The surface covered by the binder lay along short strands, their neighbouring loops and an adjacent helix of a helicase associated domain protein from Streptomyces. The binder was a nanobody of 116 residues. Every structure and outcome here was computed, and no binding was measured.

Target: MSLTHCPKTEKSHAEARKGGSPAFERGLAALAQYKARTGSVGPVSRSHIEVLPDGTQVRLGVFLSNSKSRRAKLSTDKLQQLAAVGLDWAS

Starting nanobody: QVQLVESGGGLVQPRGSLRLSCAASGFMDDASAMSWYRQAPGKEREMVSTIYSDDGGTNYSDSVKGRFTISRDNAKNTVYLHMNSLKPEDTAVYYCNAPPHDRSPWGQGTQVTVSS

A model of the two together, with the target as the first chain:
């Protein structure tokens, strides 16, 4: 039965969700990049967009605002990753 | 709210150099960054370089690191892409764009052709 067999290209979608959401990982990468270049995790304008080396445009200001307002729904792992970059409200 | 006009493209020999210009019309105060992209025929548009408004920091794709330099002239509201050590693989239409892409529509671009 080949119903459970996916082509290699379709398999990438399931593997992309492993270990966390792709949106969260892009947001965390953008925050880390922002800190590396500016020396700080904020304040970040809500309209700020960070462009990753692969060209991905991340709405970092929105990501941070949403993560803060929804922090009670974030997993402990996600909160720890945000706190490790330097967000005081994540600890 | 920002319109961006690319210029400076042309035909250049391998290992040659070229400077592209991206002139902004309108206010640039709200744009967090200015990016160069390129698109070769039949390929997806790809990021080349970004310069940030807040600190002047820069980012480069791996394919152009060490060969291209992005810079900004705030007095002229212009961003430049200085391209050195050009290769036939750099042949593309080059676009500048301020994120987000839906706020700054793509212009006509400027053609860079590196002869093989």
């Amino acid at each position: 039965m080949s119903l459970t067999h996916c082509p290699k290209t379709e398999k990438s979608h399931a593997e992309a969700r492993k270990g966390g959401s792709p949106a969260f990982e892009r947001g965390l990468a953008a925050l880390a990049q922002y800190k590396a270049r500016t020396g700080s995790v904020g304040p970040v304008s809500r309209s700020h967009i960070e462009v990753l080396p692969d060209g991905t445009q991340v709405r970092l200001g929105v990501f941070l605002s949403n993560s803060k307002s929804r922090r009670a729904k974030l997993s402990t792992d996600k909160l720890q990753q945000l706190a490790a970059v330097g967000l005081d409200w994540a600890s | 709210q920002v319109q961006l006009v690319e210029s400076g493209g042309g035909l250049v020999q391998p290992r040659g150099s070229l400077r592209l210009s991206c002139a902004a019309s309108g206010f640039m105060d709200d744009a967090s960054a200015m990016s160069w992209y390129r698109q070769a025929p039949g390929k997806e548009r790809e990021m080349v370089s970004t310069i940030y408004s807040d600190d002047g920091g820069t980012n480069y794709s791996d394919s152009v690191k060490g060969r291209f330099t992005i810079s900004r002239d705030n007095a002229k509201n212009t961003v430049y892409l200085h391209m050195n050590s050009l290769k036939p693989e750099d042949t593309a239409v080059y676009y500048c764009n301020a994120p987000p892409h839906d706020r700054s529509p793509w212009g006509q671009g400027t053609q860079v052709t590196v002869s093989s």

Numbering ran sequentially along each chain, not by an antibody scheme. At the start, the binder's CDR3 lay against target I49 and Q57, while framework residues Y37 and M47 met target Q57, P53 and G55. In CDR2, Y52 hydrogen-bonded to target Q33 and the V51 backbone, and D54 and D55 formed salt bridges with target R37. Each candidate was made by mutating the template, the best design up to that point, and was compared with it.

P99V came out ahead in the prediction and became the template. The CDR3 proline had rested against target I49 and Q57; valine kept both and also reached V51. Its branched hydrocarbon probably fitted this greasy strand surface better. Binder S32 also settled against I49, although H101 lost its backbone hydrogen bond to Q57.

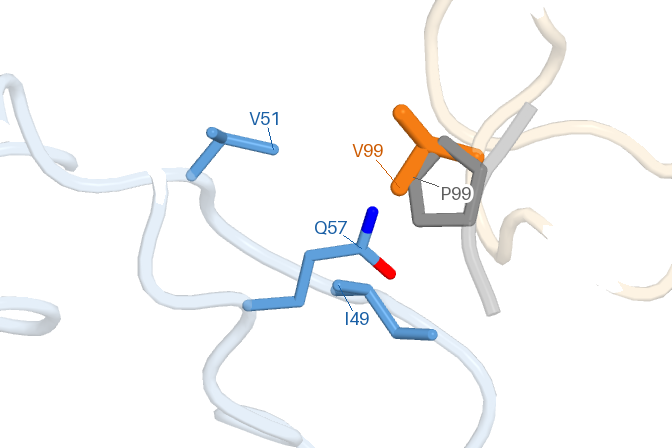
P99V with target I49, V51 and Q57, the old side chain in gray, the new in orange and target residues in blue. The close-ups each come from a single predicted structure, whose polar contacts are dashed; the text goes by what most predictions agree on, which may be fewer bonds.

S32D+D54E+D55V underperformed badly in silico, and the candidate could not be placed reliably on the target. The mutations put a charge where CDR1 met target I49 and altered both aspartates that paired with target R37. Any of these could have been responsible.

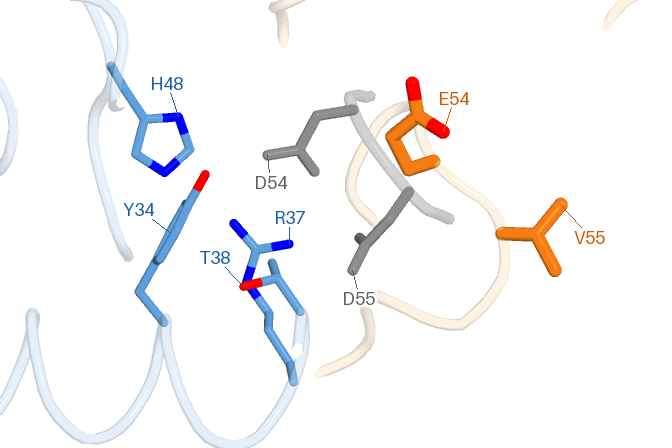
D54E and D55V laid onto the template's pose, with target Y34, R37, T38 and H48.

S32D+D54E+P100D fell far behind in the prediction, again without a dependable binding mode. Binder D55 was intact this time, but S32 and P100, both of which had leaned on target I49, became acids. Charges beside that hydrophobic side chain may have been costly, as may the longer acid at position 54.

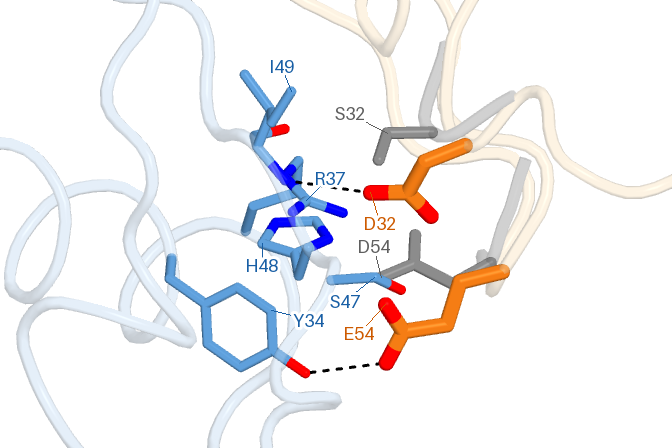
S32D and D54E with target Y34, R37, S47, H48 and I49.

Y52N+D54V+H101Y came out far behind, with its modelled position uncertain. The binder's Y52 had combined hydrogen bonding with ring contacts to target R37 and E50, a job asparagine was probably too small for, and valine could not replace the D54 salt bridge. H101 had only grazed target Q57.

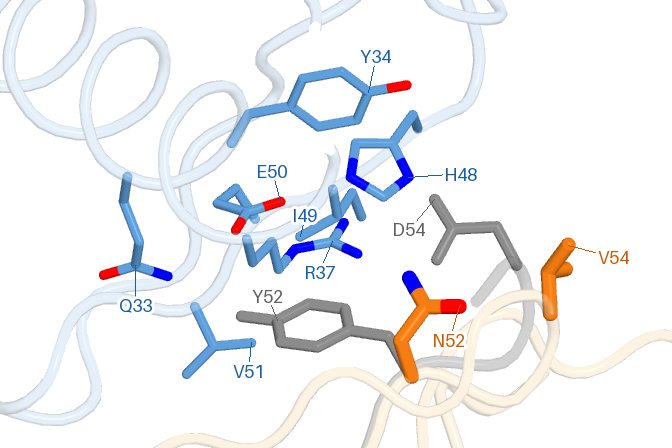
Y52N and D54V laid onto the template's pose, with target Q33, R37, E50 and V51 among the residues drawn.

S32R+D55S+N59M underperformed in silico. Arginine traded the serine's contacts with target I49 for a hydrogen bond to S47, and S55 gave up the salt bridge to target R37. Methionine lay against target Q33 and P53 but lacked the asparagine's bond to the V51 backbone. Binder Y52 also lost its bond to Q33, so the cost may have been spread over several sites.

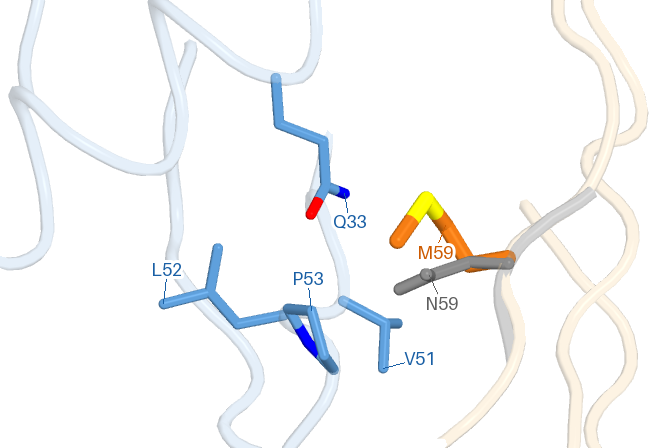
N59M with target Q33, V51, L52 and P53.

With T50V+D55Q+N59D, the prediction again put the candidate behind. Valine touched target V51 as threonine had, but neutral Q55 found no lasting partner in place of target R37. The binder's new D59 hydrogen-bonded to Q33 while sitting near target E50, where like charges would be expected to repel.

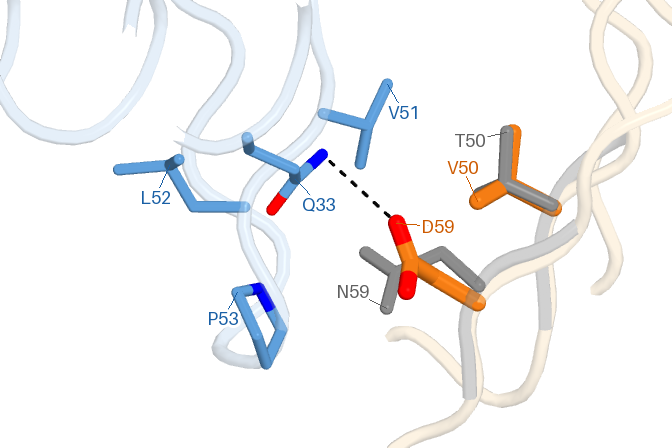
N59D and T50V with target Q33, V51, L52 and P53.

T50I+D54G+V99T underperformed by a wide margin and yielded no trustworthy modelled complex. Glycine removed a salt bridge to target R37, isoleucine added bulk against V51, and threonine brought a hydroxyl to the hydrophobic contact with I49 and V51. Their effects could not be separated.

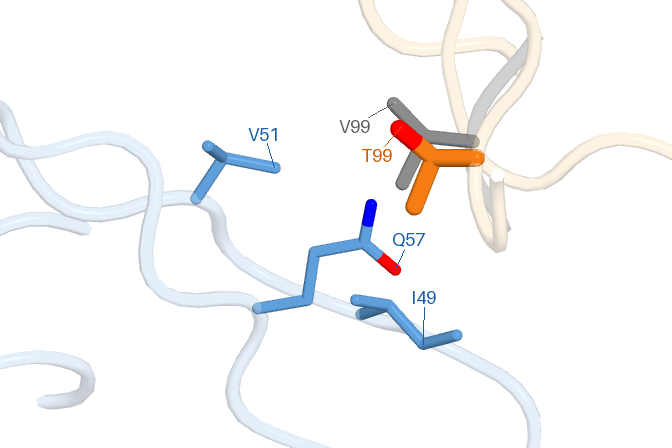
V99T with target I49, V51 and Q57.

G57T alone left the candidate far behind in the prediction, with no settled placement. This CDR2 glycine had made no persistent target contact, so contacts did not explain the result. Glycine permits backbone angles that threonine resists, and the loop carrying D54 and D55 may have needed them.

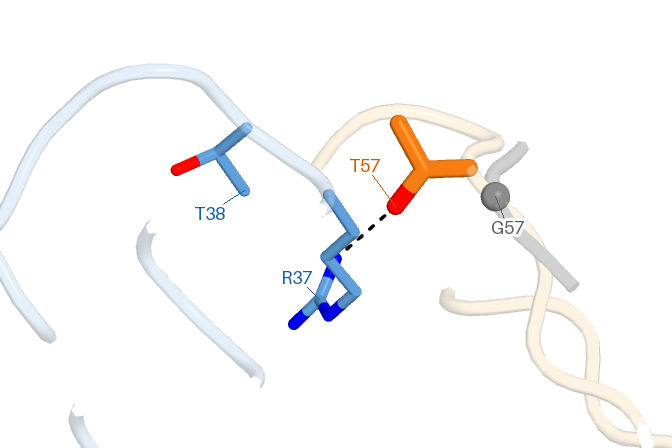
G57T with target R37 and T38.

S32N came out behind in silico. Asparagine kept the serine's hydrogen bond to the target I49 backbone and its side-chain contact, and added a bond to H48. The contacts did not account for the decline, which showed that an extra hydrogen bond need not improve a design.

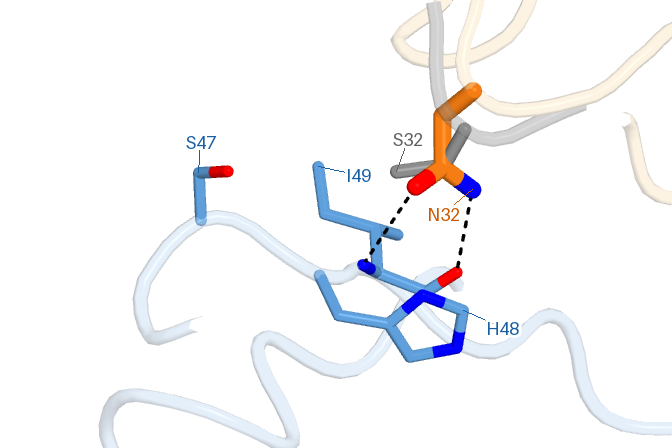
S32N with target S47, H48 and I49.

N59K underperformed severely, and the prediction gave no reliable arrangement of the two chains. The CDR2 asparagine had bonded to the target V51 backbone and touched P53. A flexible, charged lysine may have been a poor match for that proline surface, even with acidic target E50 nearby.

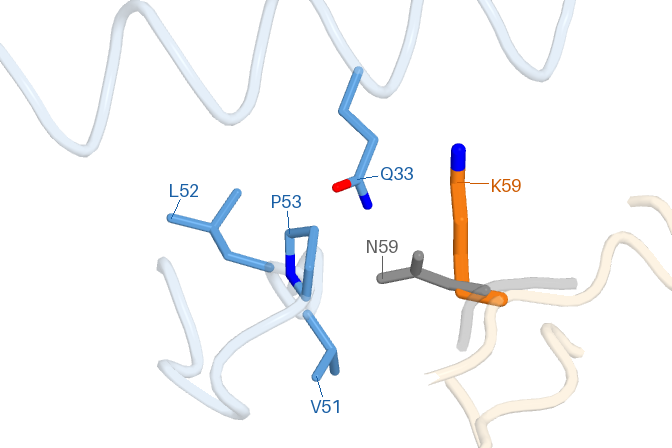
N59K with target Q33, V51, L52 and P53.

T50V+Y52W+N59D landed far behind in the prediction, its docking uncertain. T50V and N59D had appeared earlier in a candidate that still docked, which cast suspicion on Y52W, although that candidate had also carried D55Q. Tryptophan was bulkier and lacked the hydroxyl with which tyrosine could bond to target Q33.

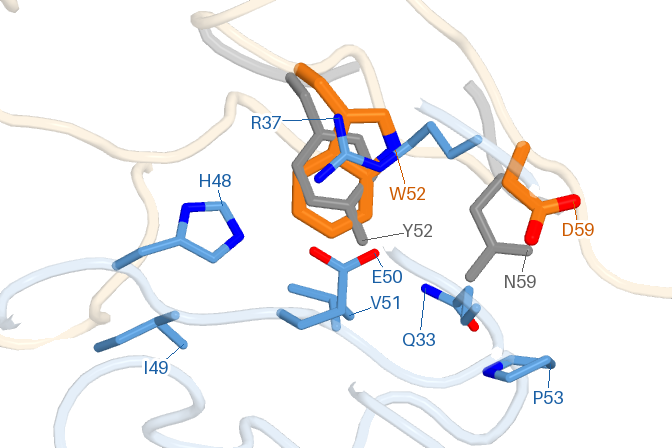
Y52W and N59D with target Q33, R37, E50, V51 and P53 among the residues drawn.

D55L underperformed in silico. Leucine rested against target T38 and gave up the aspartate's salt bridge to R37. This single mutation suggested that a hydrophobic contact on the helix was worth less than the charge pair.

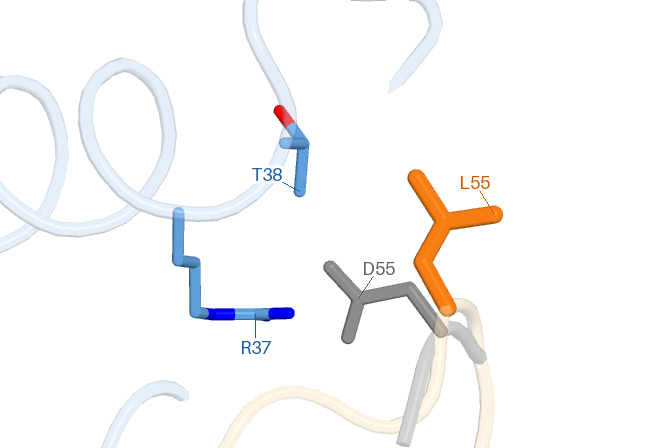
D55L with target R37 and T38.

D55E came out far behind in the prediction. Glutamate kept the negative charge yet held no stable contact with the target, and binder M47 and N59 lost contact with target V51 and P53, respectively. The pairing with R37 apparently depended on aspartate's shorter reach as well as its charge.

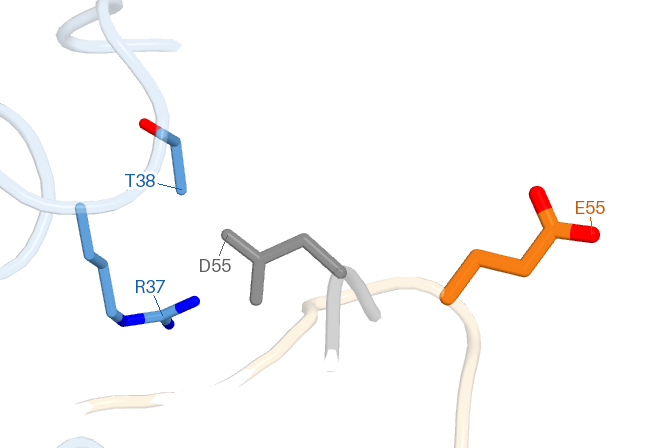
D55E with target R37 and T38.

D30S+P100R+H101R outperformed the template in silico and replaced it. Binder position 30 stayed clear of the target, and R100 only brushed I49, where proline had sat more firmly. R101 made a backbone hydrogen bond to target R59, despite bringing positive charges close together. Binder Y37 gained a bond to the target G55 backbone and N97 one to Q57, while binder N59 slipped away from V51 and P53. The benefit may have come from this rearrangement, but no single mutation could be credited.

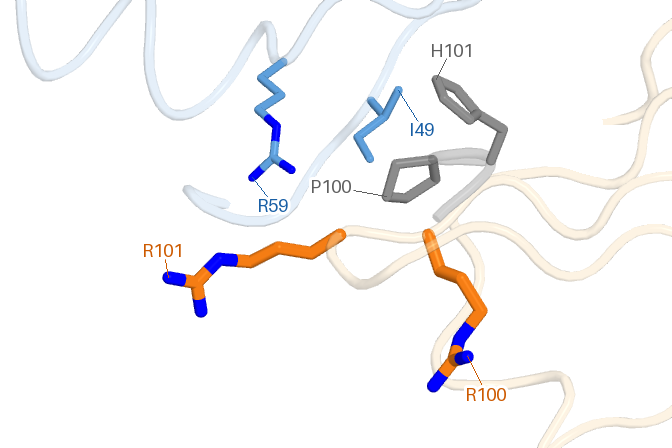
H101R and P100R with target I49 and R59, the old binder laid onto the new pose.

S32N+Y52F+D55L fell far behind the new template in the prediction. Phenylalanine kept ring contacts with target R37 and E50 but lost the tyrosine's hydrogen bonds to Q33, E50 and the V51 backbone. L55 lost the salt bridge, while N32 still bonded to the I49 backbone. S32N and D55L had each been unfavorable alone, so the missing hydroxyl was probably only part of the cost.

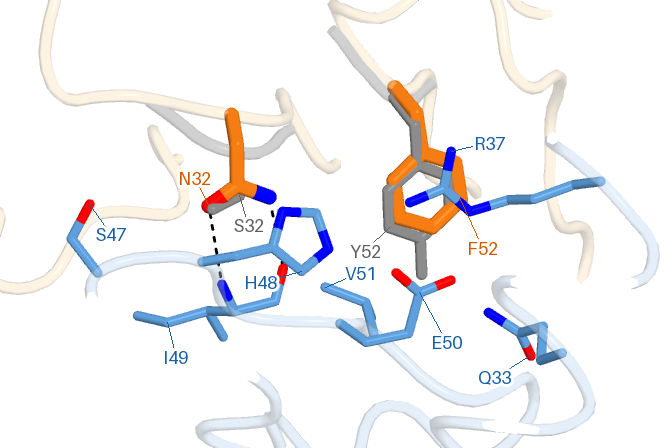
Y52F and S32N with target Q33, R37, I49, E50 and V51 among the residues drawn, the old binder laid onto the new pose.

D54W+N59H+R101Q underperformed heavily in silico. Tryptophan exchanged the salt bridge to target R37 for contact with Y34, and binder Y52 lost its bond to Q33. H59 lay against target Q33 and P53, and Q101 touched I49 while keeping the backbone bond to target R59. Those contacts seemed unable to offset the losses along the helix.

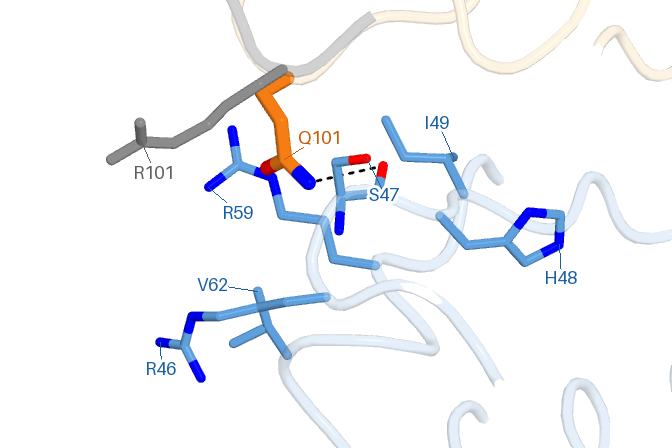
R101Q with target S47, I49 and R59 among the residues drawn, the old binder laid onto the new pose.

For S32T+D54E+R100E, the prediction was far poorer than for the template. Threonine lost the serine's bond to the target I49 backbone, and E54 merely skimmed H48 instead of pairing with R37. E100 remained as peripheral as the arginine, and binder Y52 lost its bond to Q33. Even conservative substitutions appeared to disturb these closely fitted polar contacts.

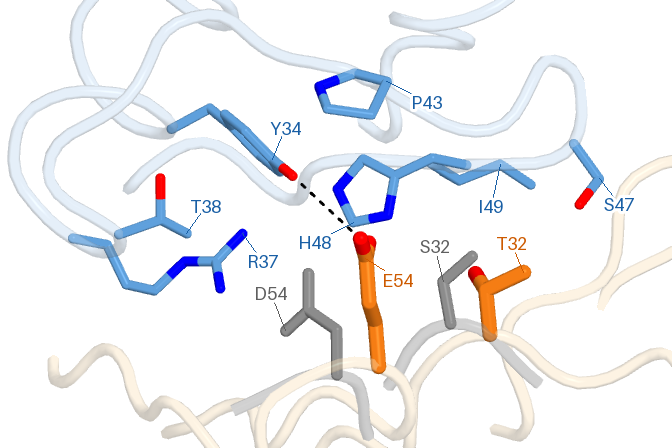
D54E and S32T with target R37, S47, H48 and I49 among the residues drawn.

S35I+N59Y+R101M came out ahead in the prediction and was carried forward. In CDR1, isoleucine pressed against target V51, which serine had hardly reached, and the CDR2 tyrosine covered P53. M101 lay along target S47, I49 and R59, giving up a backbone hydrogen bond but removing the like-charge pairing. Binder M47 regained V51, while T50 lost it and Y37 let go of target G55. Fuller hydrophobic coverage plausibly explained the gain, though none of the mutations was tried alone.

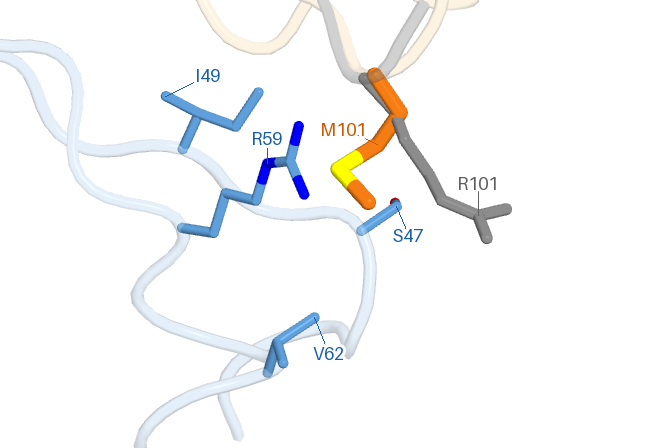
R101M with target S47, I49, R59 and V62.

That candidate was the best overall. It carried D30S+S35I+N59Y+P99V+P100R+H101M and came out far ahead of the starting nanobody in silico, with a confidently predicted interface.

Final nanobody: QVQLVESGGGLVQPRGSLRLSCAASGFMDSASAMIWYRQAPGKEREMVSTIYSDDGGTYYSDSVKGRFTISRDNAKNTVYLHMNSLKPEDTAVYYCNAVRMDRSPWGQGTQVTVSS

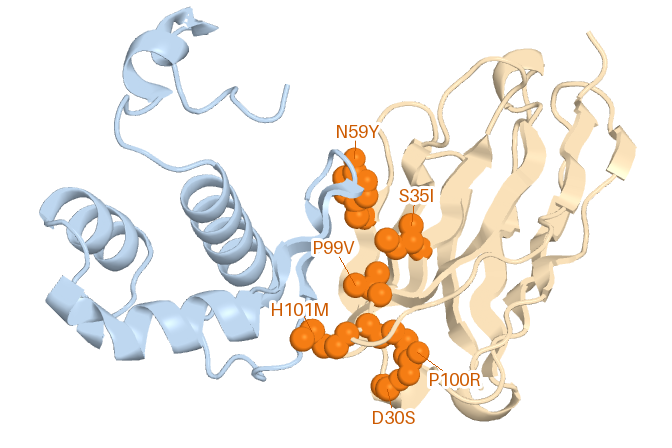
The final complex, with the target in pale blue, the binder in pale orange and side chains that differ from the start as orange spheres.

On this target, the predictions favored hydrophobic cover for the I49, V51 and P53 surface. Binder V99 had the most direct support, with I35, Y59 and M101 favored as a group and M47 alongside them. Around that patch they favored precisely sized polar residues: binder S32 on the target I49 backbone, Y37 on Q57, Y52 on Q33, E50 and the V51 backbone, and D54 and D55 on R37. The case for Y52 and D54 rested on combined mutations, and Y37 was never varied. The changes to avoid, by these predictions, were lengthening or neutralizing the CDR2 aspartates, enlarging S32, replacing Y52 or the binder's G57, and putting a charge at binder position 59.